Client: Which surface does this nanobody cover on its target, a gamma-butyrobetaine hydroxylase-like N-terminal domain-containing protein from Pseudomonadota?

Target: MISPTEIVLDHPARTLTLSWPDGHTQRIGYAQLRVDCPCAECRKIRLDGGRVDARPDLTLDSLEAAGYGIRAVFGDGHARGIYPWPYLADMTARP

Starting nanobody: EVQLVESGGGLVQAGGSLRLFCAASGFTSSFYYSAWLRQAPGKRREWVALIPKDGSTEYADSVKDRFTISRDNAKNTVSLQMNSLKPEDTAIYFCAREPSPGRLLWGQGTQVTVSS

Backbone model:
Amino acid sequence: MISPTEIVLDHPARTLTLSWPDGHTQRIGYAQLRVDCPCAECRKIRLDGGRVDARPDLTLDSLEAAGYGIRAVFGDGHARGIYPWPYLADMTARP
Amino acid sequence: EVQLVESGGGLVQAGGSLRLFCAASGFTSSFYYSAWLRQAPGKRREWVALIPKDGSTEYADSVKDRFTISRDNAKNTVSLQMNSLKPEDTAIYFCAREPSPGRLLWGQGTQVTVSS
Repeated sequence: MISPTEIVLDHPARTLTLSWPDGHTQRIGYAQLRVDCPCAECRKIRLDGGRVDARPDLTLDSLEAAGYGIRAVFGDGHARGIYPWPYLADMTARP
Repeated sequence: EVQLVESGGGLVQAGGSLRLFCAASGFTSSFYYSAWLRQAPGKRREWVALIPKDGSTEYADSVKDRFTISRDNAKNTVSLQMNSLKPEDTAIYFCAREPSPGRLLWGQGTQVTVSS
């Protein structure tokens, strides 16, 4: 299982930076992380044609280890999402 | 580009069964989850069954114990077995699959009509 070698939170920038074993780095905004939350509730919202809302100033209060990934605790109270390492690796910045 | 194509729809009498199939074409070989949805005339589209990569299936209450979602990774298909069909199940059924985080692919839909 490939996992990041380092995860850095930049709270003023509202970004998460992951460093991967192949040497590349990946930057994900807190809002993007929230919009793409893989929990069952968020999946159903997207399937029903809705949007998962994330404010531009959304905070990320903590990351909690889950072995195969991380659980993100957001400032809006949403904490149901566990992001597996392959899922994080496949996330790309939205235009 | 990956495309999804549904098949298996048709006309069936109440109490009958149908099996829908959703095939993926193109280069992607895996999906983070797959789902079946339906849209009855005059209604908004609603999900009916969901199968994530880990296989922990979920169903809408209206179809629970009557519908079964399954995945065949070798053929890159997802299917929906529909038993004990009711006229209320009449709808266009859509396959949706997530090849990358936050992005859904949709099929064109297949009509299921259940006559009383």

Consultant: It covers two largely helical stretches of the target, one bearing R43, K44, R46 and L47, the other P86, Y87 and D90 and leading into a loop. Numbering is sequential along each chain, not an antibody scheme. The structures and binding effects, however plausible, are computed rather than measured.

Client: Does Y32D+P101D make the binder less effective at binding?

Consultant: Yes, it is predicted to be far less effective. Binder Y32 in CDR1 and P101 in CDR3 both rest against target Y87 and D90, whereas the mutant cannot be placed reliably. Two carboxylates near that acidic D90 may be repelled.

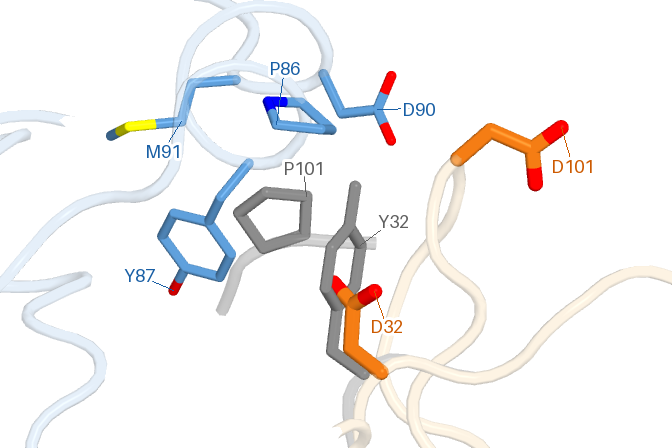
Y32D+P101D overlaid on the earlier pose by target P86, Y87, D90 and M91, with old side chains gray, new ones orange and target residues blue. Here and below, any dashes link polar atoms that lie close in one sampled model; only those that persist from model to model count as bonds in the text.

Client: Does Y32F improve, impair or maintain binding?

Consultant: It likely maintains predicted binding. Removing the hydroxyl costs hydrogen bonds to target D90 and the P86 backbone, but the ring lies against P86, Y87 and D90. Those bonds seem dispensable here. The starting design remains the running best.

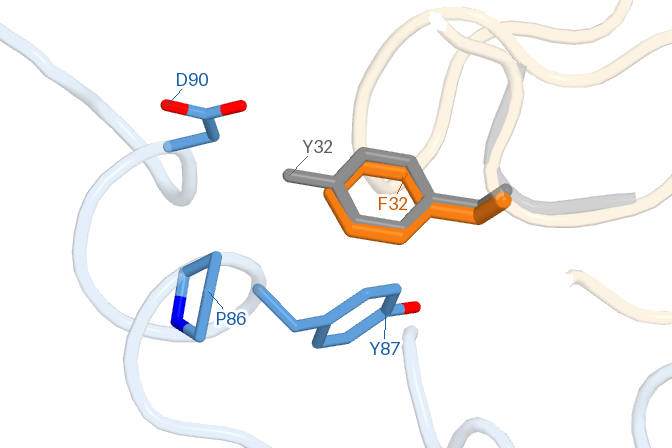
Y32F beside target P86, Y87 and D90.

Client: Is binding lower or higher after P101W+L104F?

Consultant: Much lower, by prediction. Binder P101 fits against target Y87, D90 and M91, and binder L104 against target R46 and L47. No dependable pose emerges with the larger rings, perhaps through crowding.

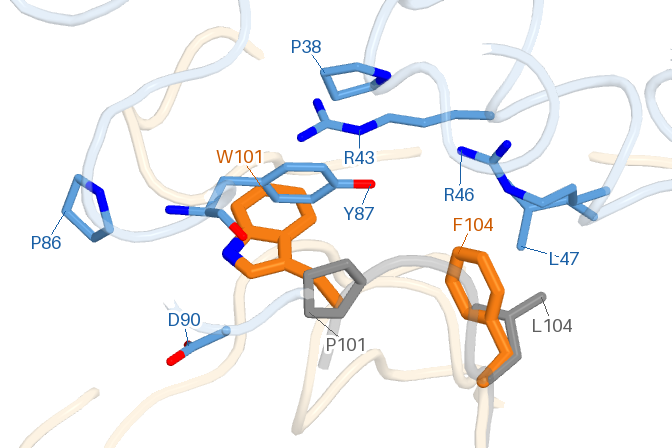
P101W+L104F overlaid on the earlier pose, near target R46, L47, Y87 and D90.

Client: Which binds more strongly, Y32H+G102A or the running best?

Consultant: The mutant is predicted to be stronger and becomes the running best. Binder H32 loses the bond to target P86 but keeps the Y87 and D90 packing and the D90 hydrogen bond. Binder A102 trades a backbone hydrogen bond to target R94 for packing against D36 and R46. This pairing cannot assign the credit.

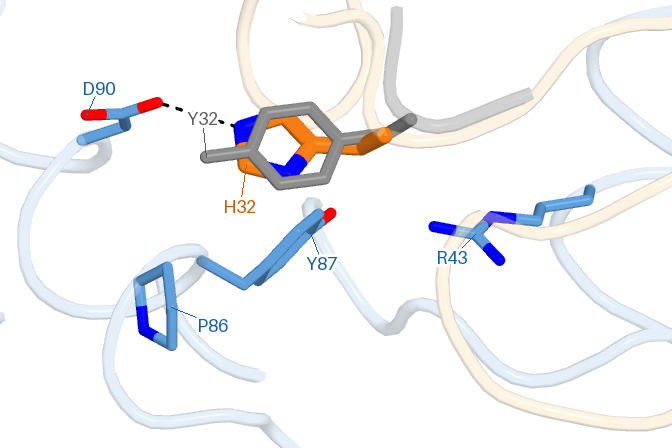
Y32H beside target R43, P86, Y87 and D90.

Client: Would Y33R+E58D bind better or worse than the running best?

Consultant: Far worse, as modelled, with no trustworthy pose. Binder Y33 lies against target R43 and L47, and binder E58 forms a salt bridge with target K44. Arginine may repel R43, and the shorter aspartate may miss K44.

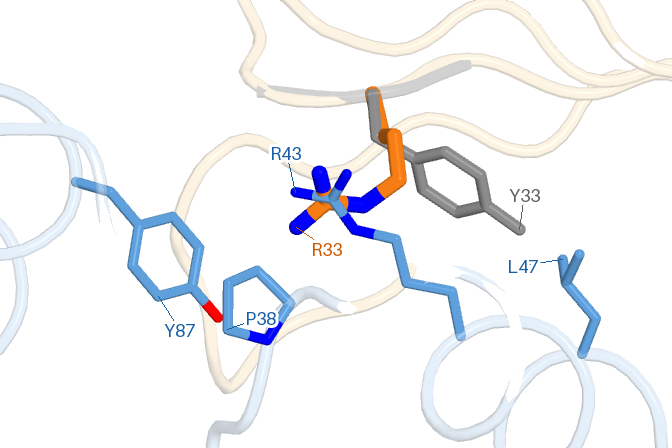
Y33R overlaid on the earlier pose, near target R43 and L47.

Client: Does Y33R+L104F make the binder less effective?

Consultant: Yes, far less in the prediction, which finds no settled pose. Both original side chains cover target L47, so this hydrophobic contact may suffer. Each mutation has now appeared in two poor mutants, but never alone.

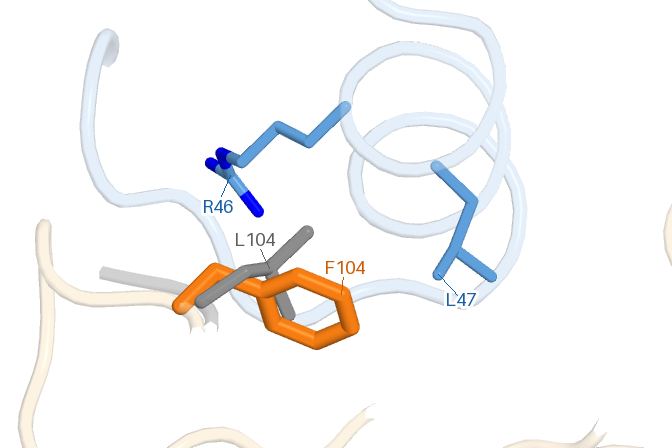
L104F overlaid on the earlier pose, near target R46 and L47.

Client: Estimate whether S100R improves, impairs or maintains binding.

Consultant: It likely improves computed binding, and is carried forward. Binder S100 has no consistent target contact and R100 only grazes target T92, so the contacts do not explain the gain.

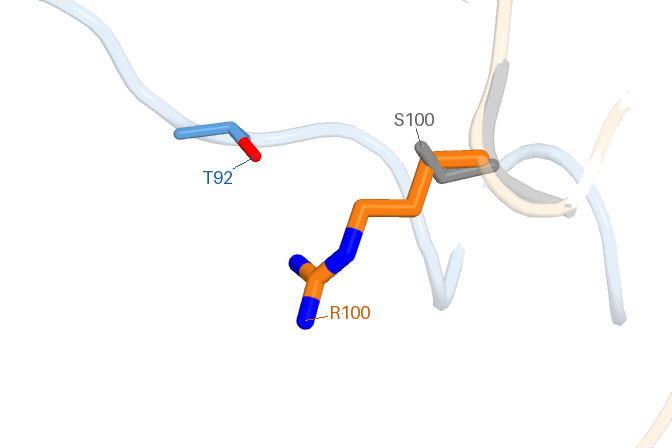
S100R beside target T92.

Client: Is binding lower or higher after Y33S+E58K?

Consultant: It is expected to be much lower, and the pose is unresolved. Serine removes the ring that meets target R43 and L47, while lysine presumably turns the attraction to target K44 into repulsion.

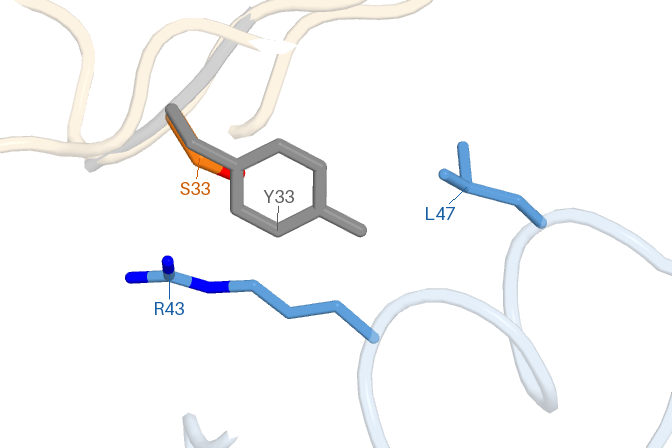
Y33S overlaid on the earlier pose, near target R43 and L47.

Client: Rank H32N+A102G against the running best.

Consultant: The running best is predicted to bind more strongly. Binder N32 keeps target Y87 but loses D90, while binder G102 gives up the packing against target D36 and R46, merely brushing D36 and R94. Either loss could matter.

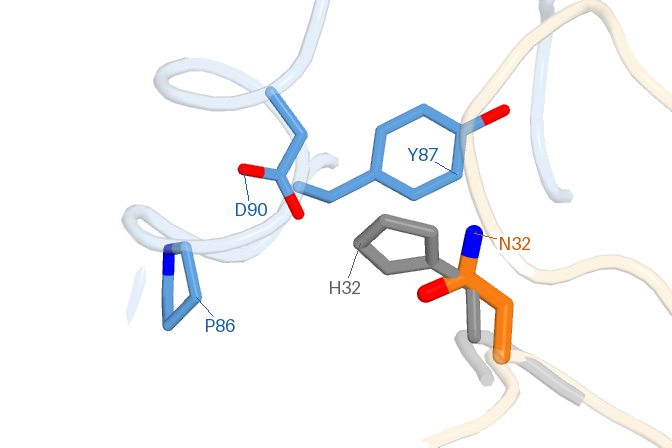
H32N beside target P86, Y87 and D90.

Client: Would A102G alone bind better or worse?

Consultant: Worse, by prediction. Packing against target D36 and R46 dwindles to faint contact with D36 and Y87. This isolates the alanine's contribution: its methyl probably fills a small space or steadies CDR3.

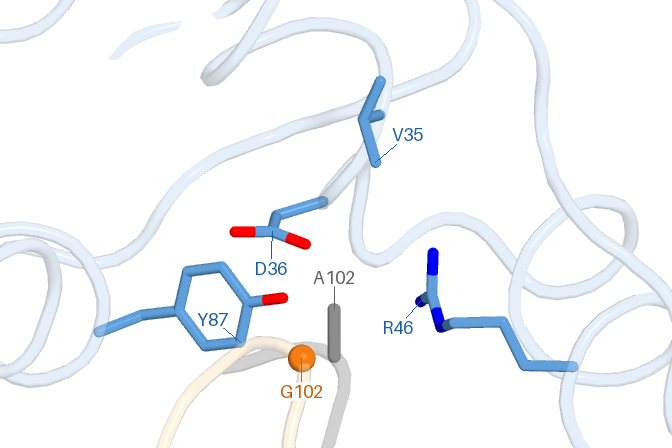
A102G beside target V35, D36, R46 and Y87.

Client: Does E98V render the binder less effective?

Consultant: Yes, far less, as computed. Binder E98 hardly reaches target Y87, yet the mutant has no reliable placement. The contacts do not explain this, though glutamate might support the shape of CDR3.

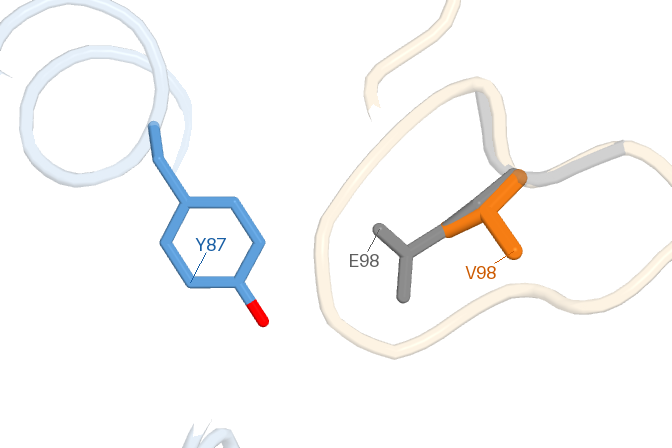
E98V overlaid on the earlier pose, near target Y87.

Client: Does Y33F+L104R improve, impair or maintain binding?

Consultant: It is predicted to impair it severely. Binder F33 still meets target R43 and L47, and binder R104 keeps target R46 and L47, adding a hydrogen bond to the R46 backbone. Target L47 gains binder W47 but loses binder W106. These shifts hardly explain the drop, though a positive charge between basic R46 and hydrophobic L47 may be costly.

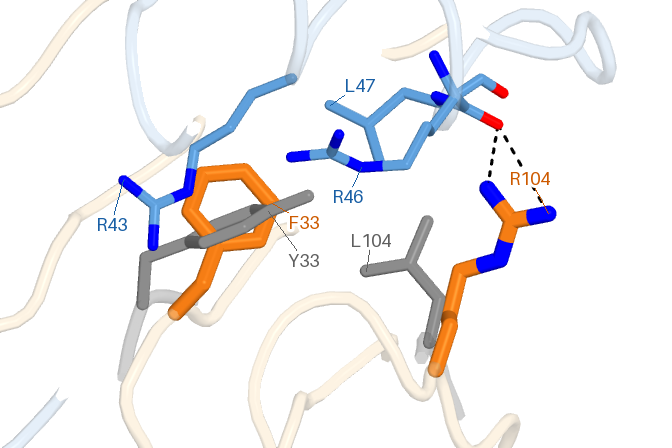
Y33F+L104R beside target R43, R46 and L47.

Client: Is binding lower or higher after K53E+A102D?

Consultant: Far lower in the prediction, without a convincing pose. Binder K53 only skims target P86, but binder A102 sits against target D36, where another carboxylate would plausibly be repelled. The two effects cannot be separated.

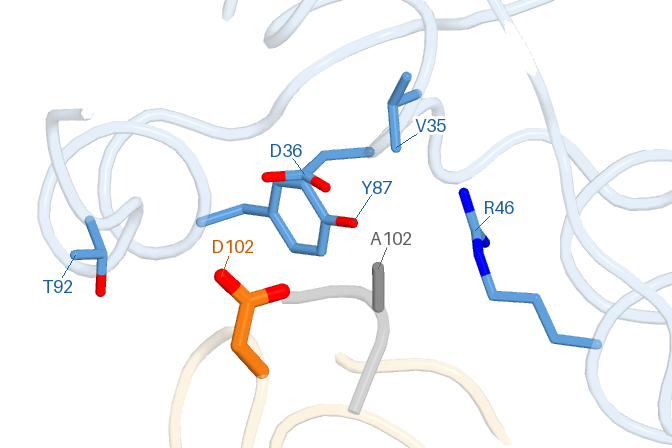
A102D overlaid on the earlier pose, near target D36, R46 and Y87.

Client: Which binds more strongly, Y33D+P99L or the running best?

Consultant: The running best, by a wide predicted margin, and the mutant's placement is uncertain. Aspartate probably replaces the ring poorly against target L47, even with R43 nearby. Binder P99 scarcely contacts target D90 but may stiffen CDR3.

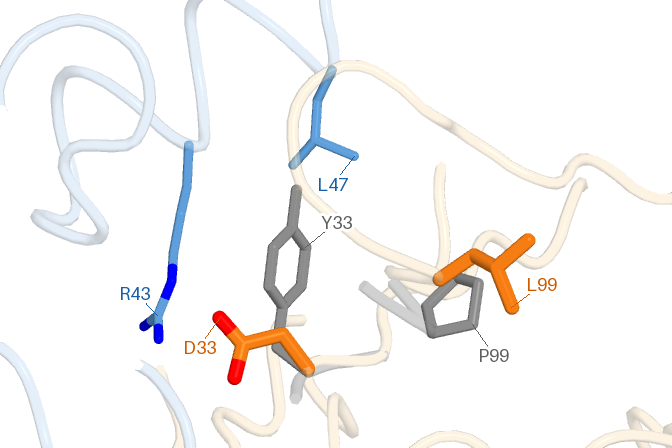
Y33D+P99L overlaid on the earlier pose, near target R43 and L47.

Client: Would Y33L+K53R bind better or worse?

Consultant: Better, as modelled, so it becomes the running best. Binder L33 keeps target R43 but releases L47, and binder R53 settles against target P86, which lysine only skims. Binder H32 gains a backbone hydrogen bond to target R43, and binder L50 meets target K44. Together the mutations may let the nanobody seat more closely.

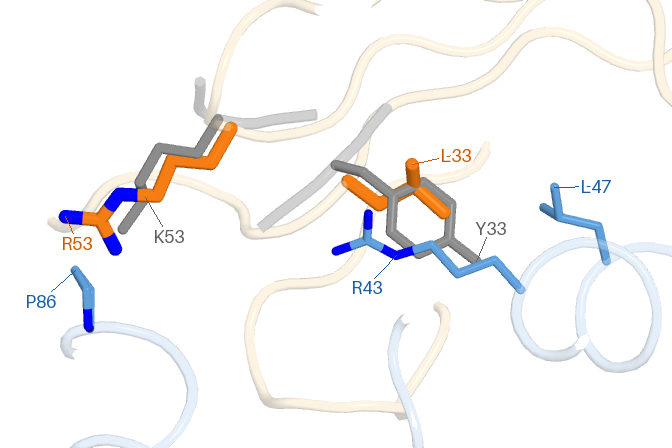
Y33L+K53R beside target R43, L47 and P86.

Client: Does L33Y+P99I make the binder less effective?

Consultant: Yes, predicted binding falls. Tyrosine regains target L47, and isoleucine, like proline, just brushes target D90. However, binder H32 loses its backbone bond to target R43, and binder R53 its packing against target P86. That suggests leucine permits the closer fit, although losing proline may also matter.

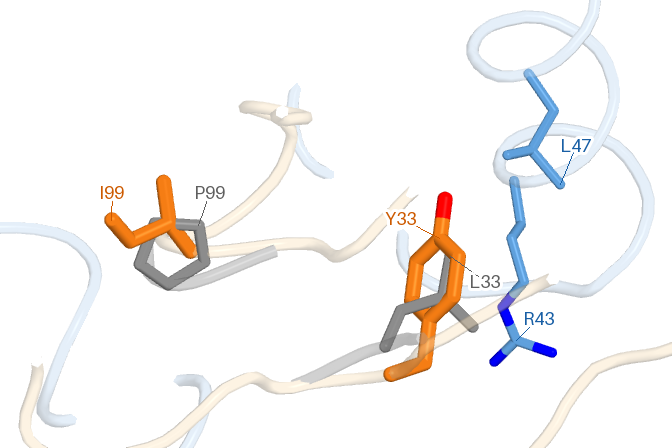
L33Y+P99I beside target R43 and L47.

Client: Estimate whether P52W+R53L improves, impairs or maintains binding.

Consultant: It likely impairs computed binding greatly. Binder W52 presses against target R43, which proline only grazes, and binder L33 picks up target L47. But binder L53 loses target P86, and binder H32 its backbone bond to target R43. The bulky ring may shift the fit.

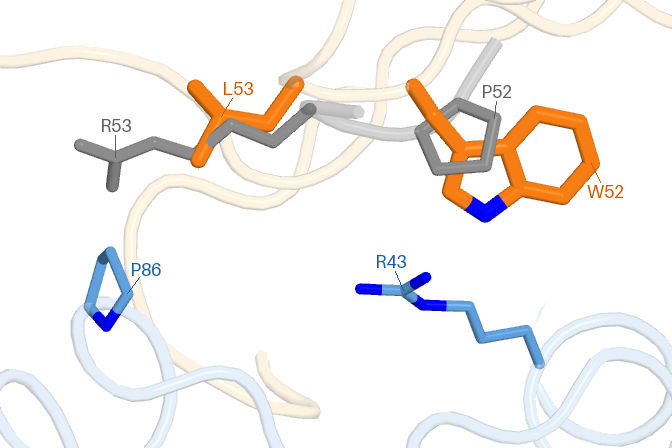
P52W+R53L beside target R43 and P86.

Client: Which design is best overall?

Consultant: The one carrying Y32H+Y33L+K53R+S100R+G102A. It is predicted to bind far better than the start, with a confidently modelled interface.

Its sequence: EVQLVESGGGLVQAGGSLRLFCAASGFTSSFHLSAWLRQAPGKRREWVALIPRDGSTEYADSVKDRFTISRDNAKNTVSLQMNSLKPEDTAIYFCAREPRPARLLWGQGTQVTVSS

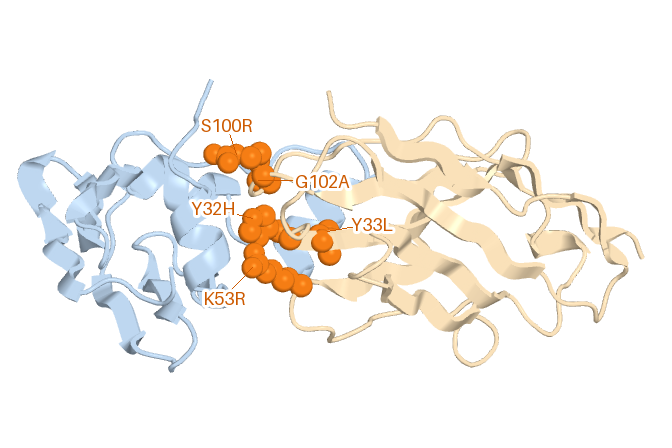
The final complex, with the target pale blue, the binder pale orange and side chains that differ from the start as orange spheres.

Client: What does this target want from a binder?

Consultant: The predictions favor hydrophobic cover for target L47, from binder A35, L37, W47 and L104, alongside a salt bridge from binder E58 to target K44. Around target Y87 and D90, they favor a ring at binder position 32 and compact P101, with small A102 against target D36 and R46.

Binder L33 and R53 are favored as a pair, against target R43 and P86. So is arginine at binder position 100, which in the final model hydrogen-bonds to the target's D90 backbone and lies against A93.

The predictions argue against glycine at binder position 102 and valine at 98. With less certainty, because the mutations come paired, they discourage acids facing target D36 or D90, charged or small polar residues at binder position 33, replacing binder E58, and bulkier side chains at binder positions 52, 101 and 104.